Student: In one loop of our target, a XisI protein from unclassified Limnothrix, sits an aspartate that several residues of the starting nanobody reach toward. Here are both chains.

Target: MAGDVNFRQAIQTVFQRYVGLARTDRGVELIAVCDGETGNYLLMNVGWSGRDRIHSVVVHLRAIGEQIRVEWNGTDTLIDDLIELGLREEDFVPASARSPLSAIAG

Starting nanobody: QVQLQESGGGLVQAGGSLRLSCTTSGLTFSGATLSWFRQAPGEEREFVGAIKGSGGSTDYADSVKGRFTISRDNAKNTFYLQMNSLKTEDTAVYYCAALVLGTGYDPDKYDYWGQGTQVTVSS

Structure prediction before any mutation:
Amino acid sequence: MAGDVNFRQAIQTVFQRYVGLARTDRGVELIAVCDGETGNYLLMNVGWSGRDRIHSVVVHLRAIGEQIRVEWNGTDTLIDDLIELGLREEDFVPASARSPLSAIAG
Amino acid sequence: QVQLQESGGGLVQAGGSLRLSCTTSGLTFSGATLSWFRQAPGEEREFVGAIKGSGGSTDYADSVKGRFTISRDNAKNTFYLQMNSLKTEDTAVYYCAALVLGTGYDPDKYDYWGQGTQVTVSS
């Protein structure tokens, strides 16, 4: 078991840290949507900036088999923070339409 | 509230070394990109280098690669810019700055800034 890392636990830990860092005093909140059954993990900005609707994905990760597909990463820190918790660079794959990862995890 | 404070600036001869410090408060390193910028008189603020997140990966401007090193001390809430082989063109006000939950090195996007410390490299 020495090299096995629970992707869900690592992702949830980093997401909780990020939610705790986010400013909530400006009408926009950062919410974590973590669905271990489908393997989808999102951080989203939701709210209002003045009259402007804010509804955007900051991070979207998909745990597929033994890999994490990075569907969207709006930070410079996410991958490094996950690696600090024991993930490896090779655990991450880009959001390429040519990848057959969903068929493998299937 | 987040505060950043630089120290360690001064006058140094070309070829010399200097270490800048940035003490942080109200900020954790997870989710933060901590960076050094510099600005010479009459010029725009220029990215120097960064240390990112809990993992601490670094990135540097081409003009300083191999000469400057960023490190940090989590226990002291401080990160550093070690400047070696200094050149007269390194003369500038140096700023530390933090970007929280973002990407890139556009100074207009950085959330928190120190007051700046002068570095002067004489020939």

How do they meet?

Tutor: That aspartate is the target's D76, contacted by K52 in the binder's CDR2 and by G102, T103 and G104 in CDR3. The binder's S30, G31 and S54 hydrogen-bond to the target's D81, its S57 bonds to D80, and its L101 rests against Y18. Numbering runs sequentially along each chain, not by an antibody scheme. All structures and binding effects here are computed, with no experimental measurement behind them.

Student: Each change is made to the incumbent, the best binder so far. How would you describe the impact of G53Q on binding?

Tutor: Strongly negative, most likely. G53 in CDR2 only grazes the target's T77 and D81, yet with glutamine there the complex has no reliable pose. Perhaps the loop lies too close to the target to fit a side chain.

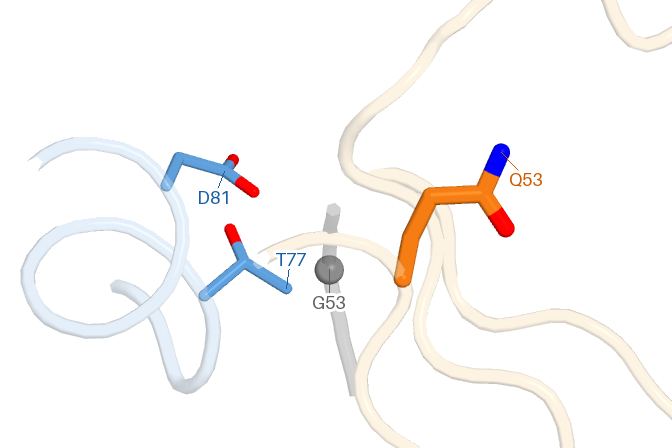
G53Q laid onto the earlier pose near target T77 and D81, with the old residue gray, the new one orange and target residues blue. Each close-up shows one of several predicted models, with close polar atoms joined by dashes; the discussion ignores those that don't recur across predictions.

Student: Does G55I with Y105N enhance binding?

Tutor: No, predicted binding drops sharply. G55 in CDR2 skims the target's D80, D81 and E84, and Y105 in CDR3 brushes D76. With both changed, no dependable pose emerges. Isoleucine may suit that acidic patch poorly, but either change could be responsible.

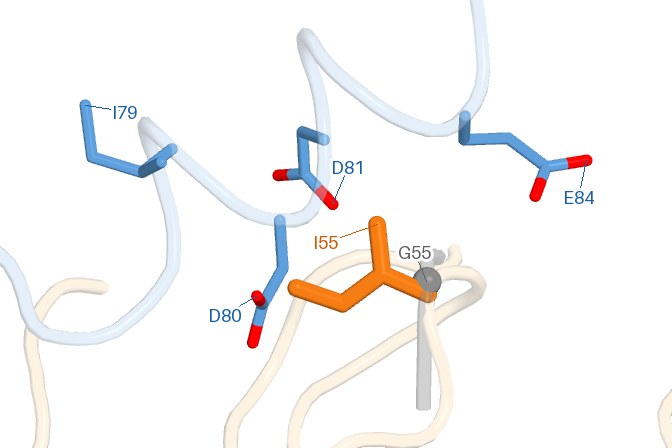
G55I laid onto the earlier pose near target D80, D81 and E84.

Student: Explain briefly how G53L changes binding.

Tutor: It severely erodes predicted binding, again leaving the pose uncertain. A polar and a greasy side chain both fare badly beside the target's T77 and D81, which suggests that glycine's smallness or backbone freedom is what matters.

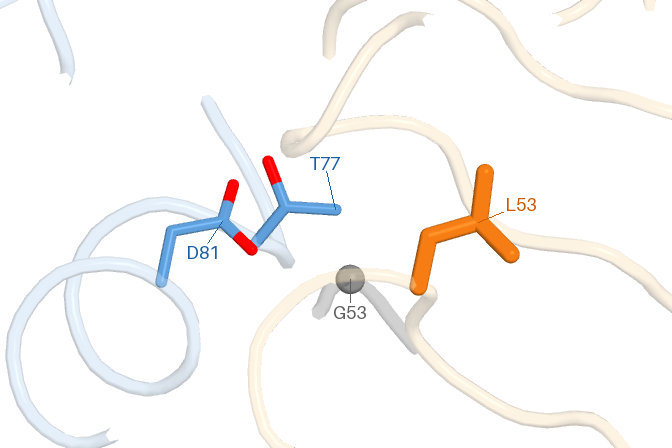
G53L laid onto the earlier pose near target T77 and D81.

Student: Does K52G strengthen or weaken the complex?

Tutor: It is expected to weaken it greatly. K52 in CDR2 lies against the target's D76, and without it no convincing pose is found. Glycine removes both the contact and a positive charge near an acidic surface, and may loosen the loop too.

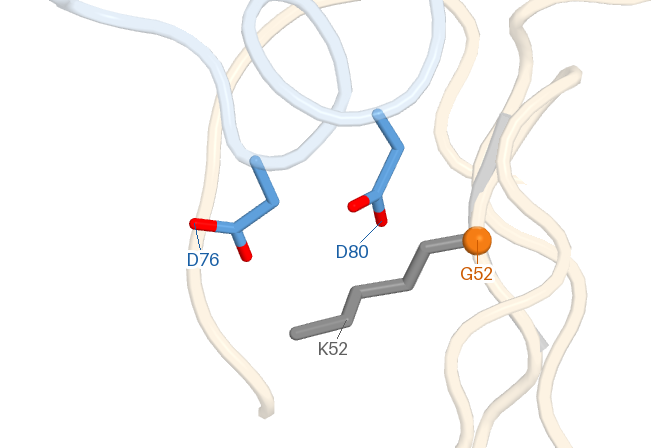
K52G laid onto the earlier pose near target D76 and D80.

Student: Following L101I, how does the binder compare with the incumbent?

Tutor: It is predicted to bind better. Leucine at this CDR3 position touches the target's Y18, while isoleucine reaches both Y18 and L30. The binder's T103 also settles against target G74. Branching nearer the backbone seems to fit this hydrophobic patch more closely. The new incumbent carries L101I.

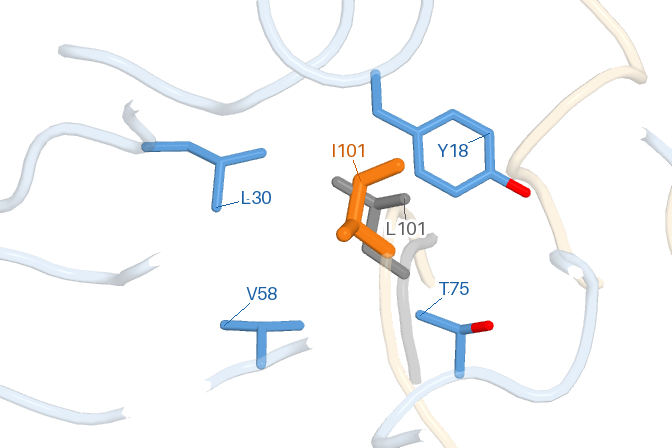
L101I beside target Y18, L30, V58 and T75.

Student: What impact does T103S have?

Tutor: Negligible, most likely. T103 in CDR3 touches the target's G74 and T75 and hydrogen-bonds to D76. Serine keeps the T75 contact and loses the D76 bond, but forms a backbone-to-backbone bond with G74. It looks like an even trade, and the incumbent keeps threonine.

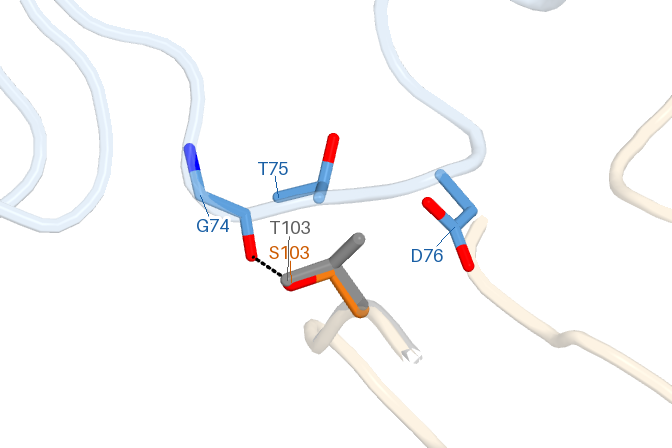
T103S beside target G74, T75 and D76.

Student: Does the G102K variant enhance binding?

Tutor: No, it greatly reduces predicted binding. G102 in CDR3 hydrogen-bonds, backbone to backbone, with the target's D76, and the lysine variant has no trustworthy pose. A positive charge sounds attractive among aspartates, but such a close backbone approach probably leaves no room for it.

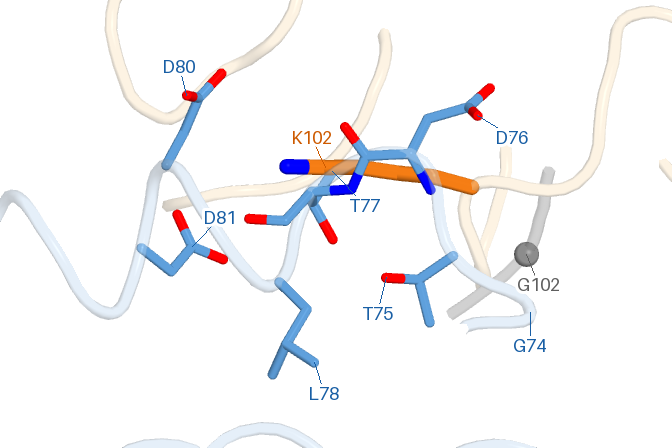
G102K laid onto the earlier pose near target T75, D76, T77 and D80.

Student: What do G31Q and G102K do together?

Tutor: They badly erode modelled binding. G31 in CDR1 bonds through its backbone to the target's D81, as G102 does to D76, and the double variant cannot be placed with confidence. G102K does that alone, so we learn only that G31Q doesn't rescue it.

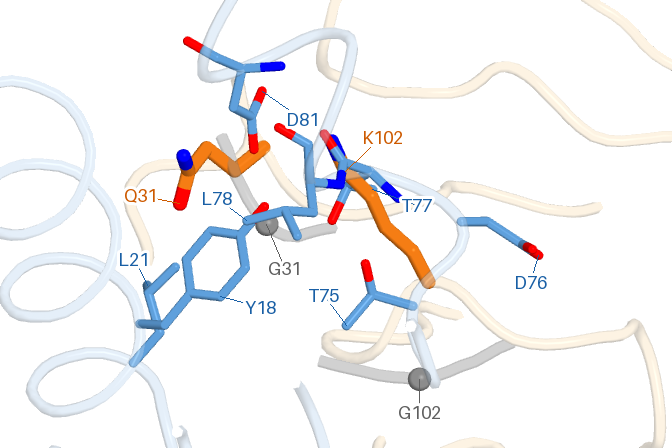
G31Q and G102K laid onto the earlier pose near target Y18, L21, D76 and D81.

Student: Does G31S with Y112W strengthen or weaken the complex?

Tutor: It weakens it considerably in the prediction. The incumbent has G31's backbone bond to the target's D81, and Y112 in CDR3 leans on target R23. The variant has no reliable pose. Even serine might crowd position 31, though this design alone cannot separate the two changes.

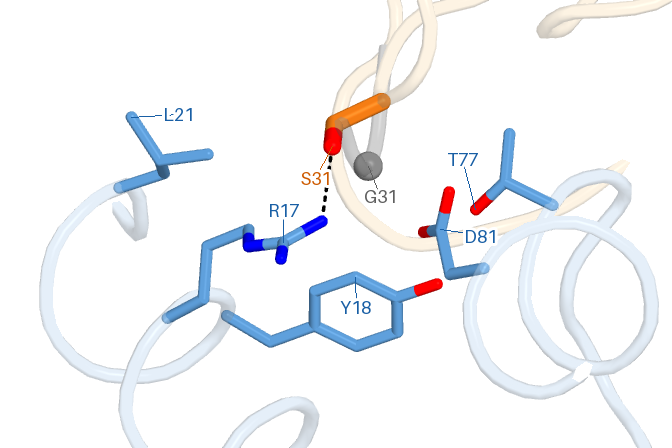
G31S near target Y18, L21, T77 and D81.

Student: Following T33I with Y112W, how does the binder compare?

Tutor: It is expected to bind better than the incumbent. T33 in CDR1 hardly reaches the target's D76 and T77, whereas isoleucine sits against D76, and the binder's K52 gains a salt bridge to that aspartate. Tryptophan lies on target R23, as tyrosine does. Both changes go forward, with the credit undivided. Since tryptophan is tolerated here, G31S becomes the likelier cause of the previous loss.

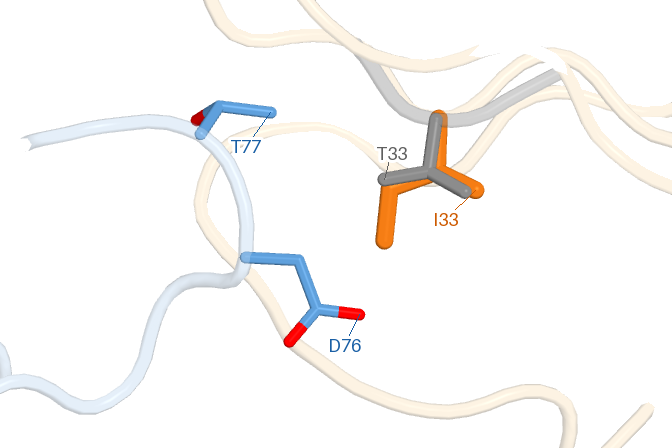
T33I beside target D76 and T77.

Student: How would you describe the impact of A32V?

Tutor: Positive, most likely. Alanine at this CDR1 position just brushes the target's T77, while valine makes contact with L21 on a target helix. Its two extra methyl groups plausibly bury more hydrophobic surface. A32V joins the incumbent.

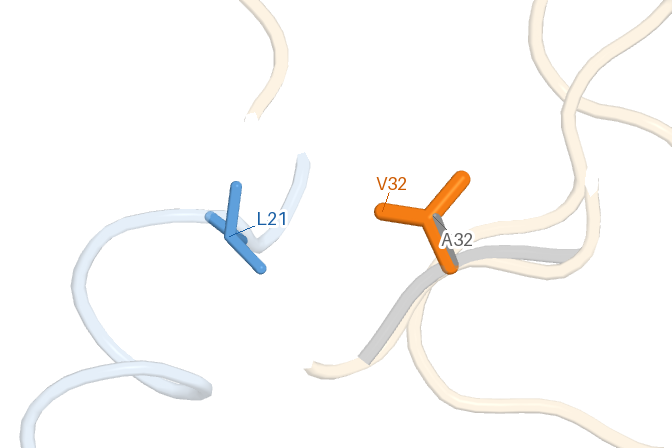
A32V beside target L21.

Student: Does V32T with D111W enhance binding?

Tutor: No, computed binding falls steeply, and the pose becomes uncertain. Threonine puts a hydroxyl where valine meets the target's L21. In CDR3, D111 rests on target R23, hydrogen-bonds to it through the backbone and forms a salt bridge with R26, which tryptophan cannot make. Either change, or both, could explain the loss.

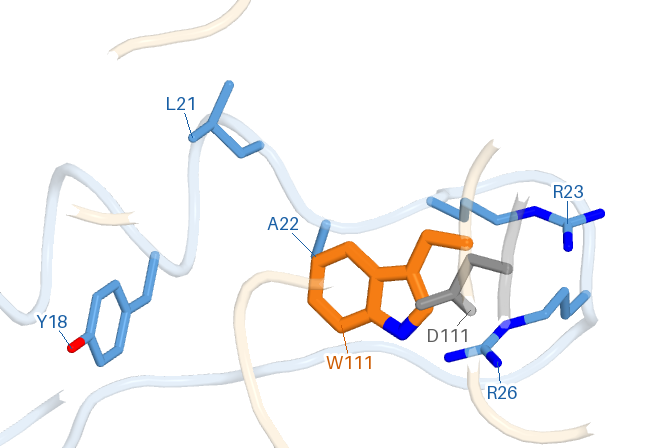
D111W near target L21, R23 and R26.

Student: Briefly, how does S30M change binding?

Tutor: It leaves predicted binding about as it is. In CDR1, serine's hydrogen bond to the target's D81 gives way to methionine lying along R17, D81 and L85. The binder's I33 gains contact with target T77, and its K52 touches D76 and bonds to that residue's backbone, but S54 loses its backbone bond to D81. Gains and losses apparently cancel, so serine stays.

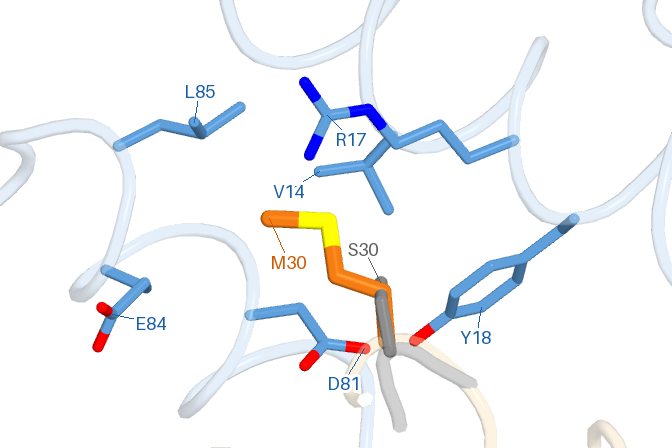
S30M beside target R17, D81 and L85.

Student: Does I101H strengthen or weaken the complex?

Tutor: It is predicted to weaken it markedly. Histidine keeps isoleucine's contacts with the target's Y18 and L30, adds L21 and A22, and hydrogen-bonds to the backbone of Y18. The contacts alone don't explain the drop. Burying a polar ring in a greasy patch may cost more than those additions repay.

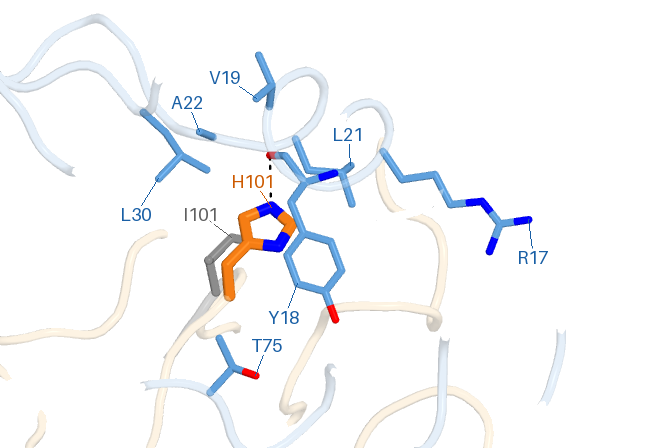
I101H among target Y18, L21, A22 and L30.

Student: Following W112Y, how does the binder compare with the incumbent?

Tutor: It is expected to bind comparably. Either aromatic ring rests on the target's R23, as suits an arginine's flat, charged end. Since undoing Y112W makes little difference, T33I probably supplied the gain when they arrived together. The incumbent retains tryptophan.

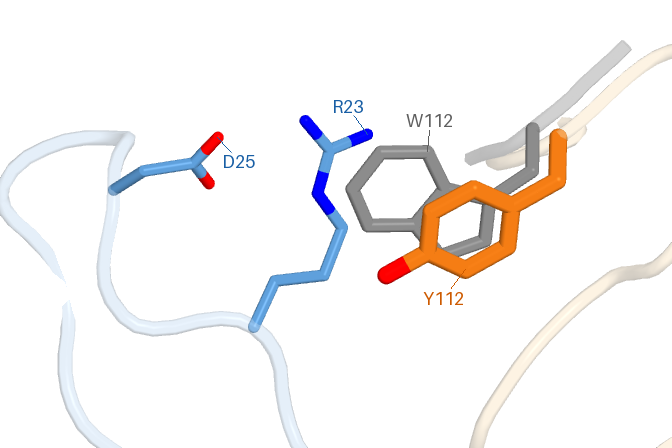
W112Y near target R23 and D25.

Student: What is the impact of F29Y with T103S?

Tutor: Negligible, most likely. Neither ring at position 29 in CDR1 makes lasting contact with the target. Serine at 103 touches the target's T75 and D76, but gives up threonine's G74 contact and D76 hydrogen bond. That bond again seems dispensable, and neither change is kept.

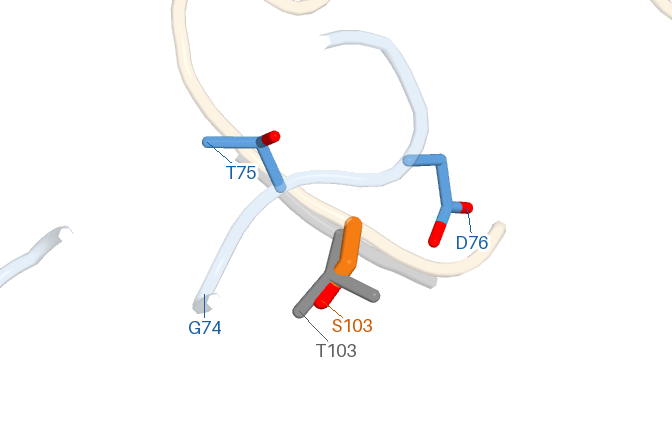
T103S next to target G74, T75 and D76.

Student: Does W112D enhance binding?

Tutor: No, it reduces predicted binding. Aspartate forms a salt bridge with the target's R23 in place of tryptophan's packing, but the binder's neighbouring D111 loses both its backbone bond and its close fit to R23. An exposed charge pair seems a poor substitute for an aromatic face and the contacts beside it.

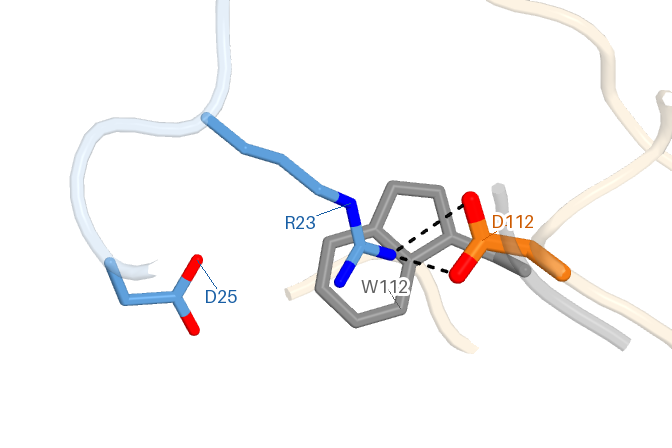
W112D near target R23 and D25.

Student: Explain how G102D changes binding.

Tutor: It heavily erodes modelled binding. Glycine's backbone pairs with that of the target's D76, and with aspartate no credible pose remains. Charge repulsion may contribute, but lysine fares badly here too, so lack of space or a need for glycine's backbone shape explains the pair better.

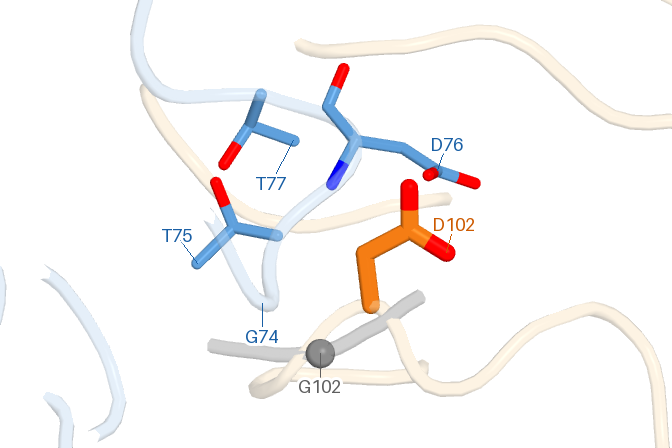
G102D laid onto the earlier pose near target G74, T75, D76 and T77.

Student: Which design comes out best overall?

Tutor: The one carrying A32V, T33I, L101I and Y112W. It is predicted to bind far better than the starting nanobody, though confidence in its modelled interface is only moderate.

Final nanobody: QVQLQESGGGLVQAGGSLRLSCTTSGLTFSGVILSWFRQAPGEEREFVGAIKGSGGSTDYADSVKGRFTISRDNAKNTFYLQMNSLKTEDTAVYYCAALVIGTGYDPDKYDWWGQGTQVTVSS

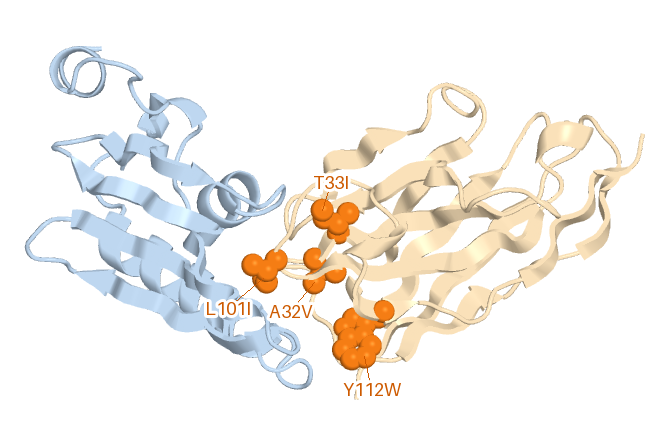
The whole final complex, with the target pale blue, the binder pale orange and side chains that differ from the start as orange spheres.

Student: So what does this target want from a binder?

Tutor: The predictions favor a close backbone fit against its acidic residues, with hydrophobic packing alongside. The binder's G102, T103 and G104 hold the target's D76, while S30, G31, S54 and S57 bond to D81 and D80. Glycine is favored at 53 and 102, and probably at 31, though that position is never changed alone. Lysine at 52 does much better than glycine.

Branched hydrophobic side chains are favored nearby: the binder's I101 against target Y18 and L30, V32 and V100 against L21, and probably I33 against D76. For the target's arginines, the predictions favor tyrosine or tryptophan at binder position 112, on R23, and the best design keeps D111 paired with R26. There is latitude for methionine at 30 and serine at 103.

They argue against adding side chains at the closely fitted glycines, putting histidine at 101, or trading the aromatic ring at 112 for aspartate, even when the change offers a new hydrogen bond or salt bridge.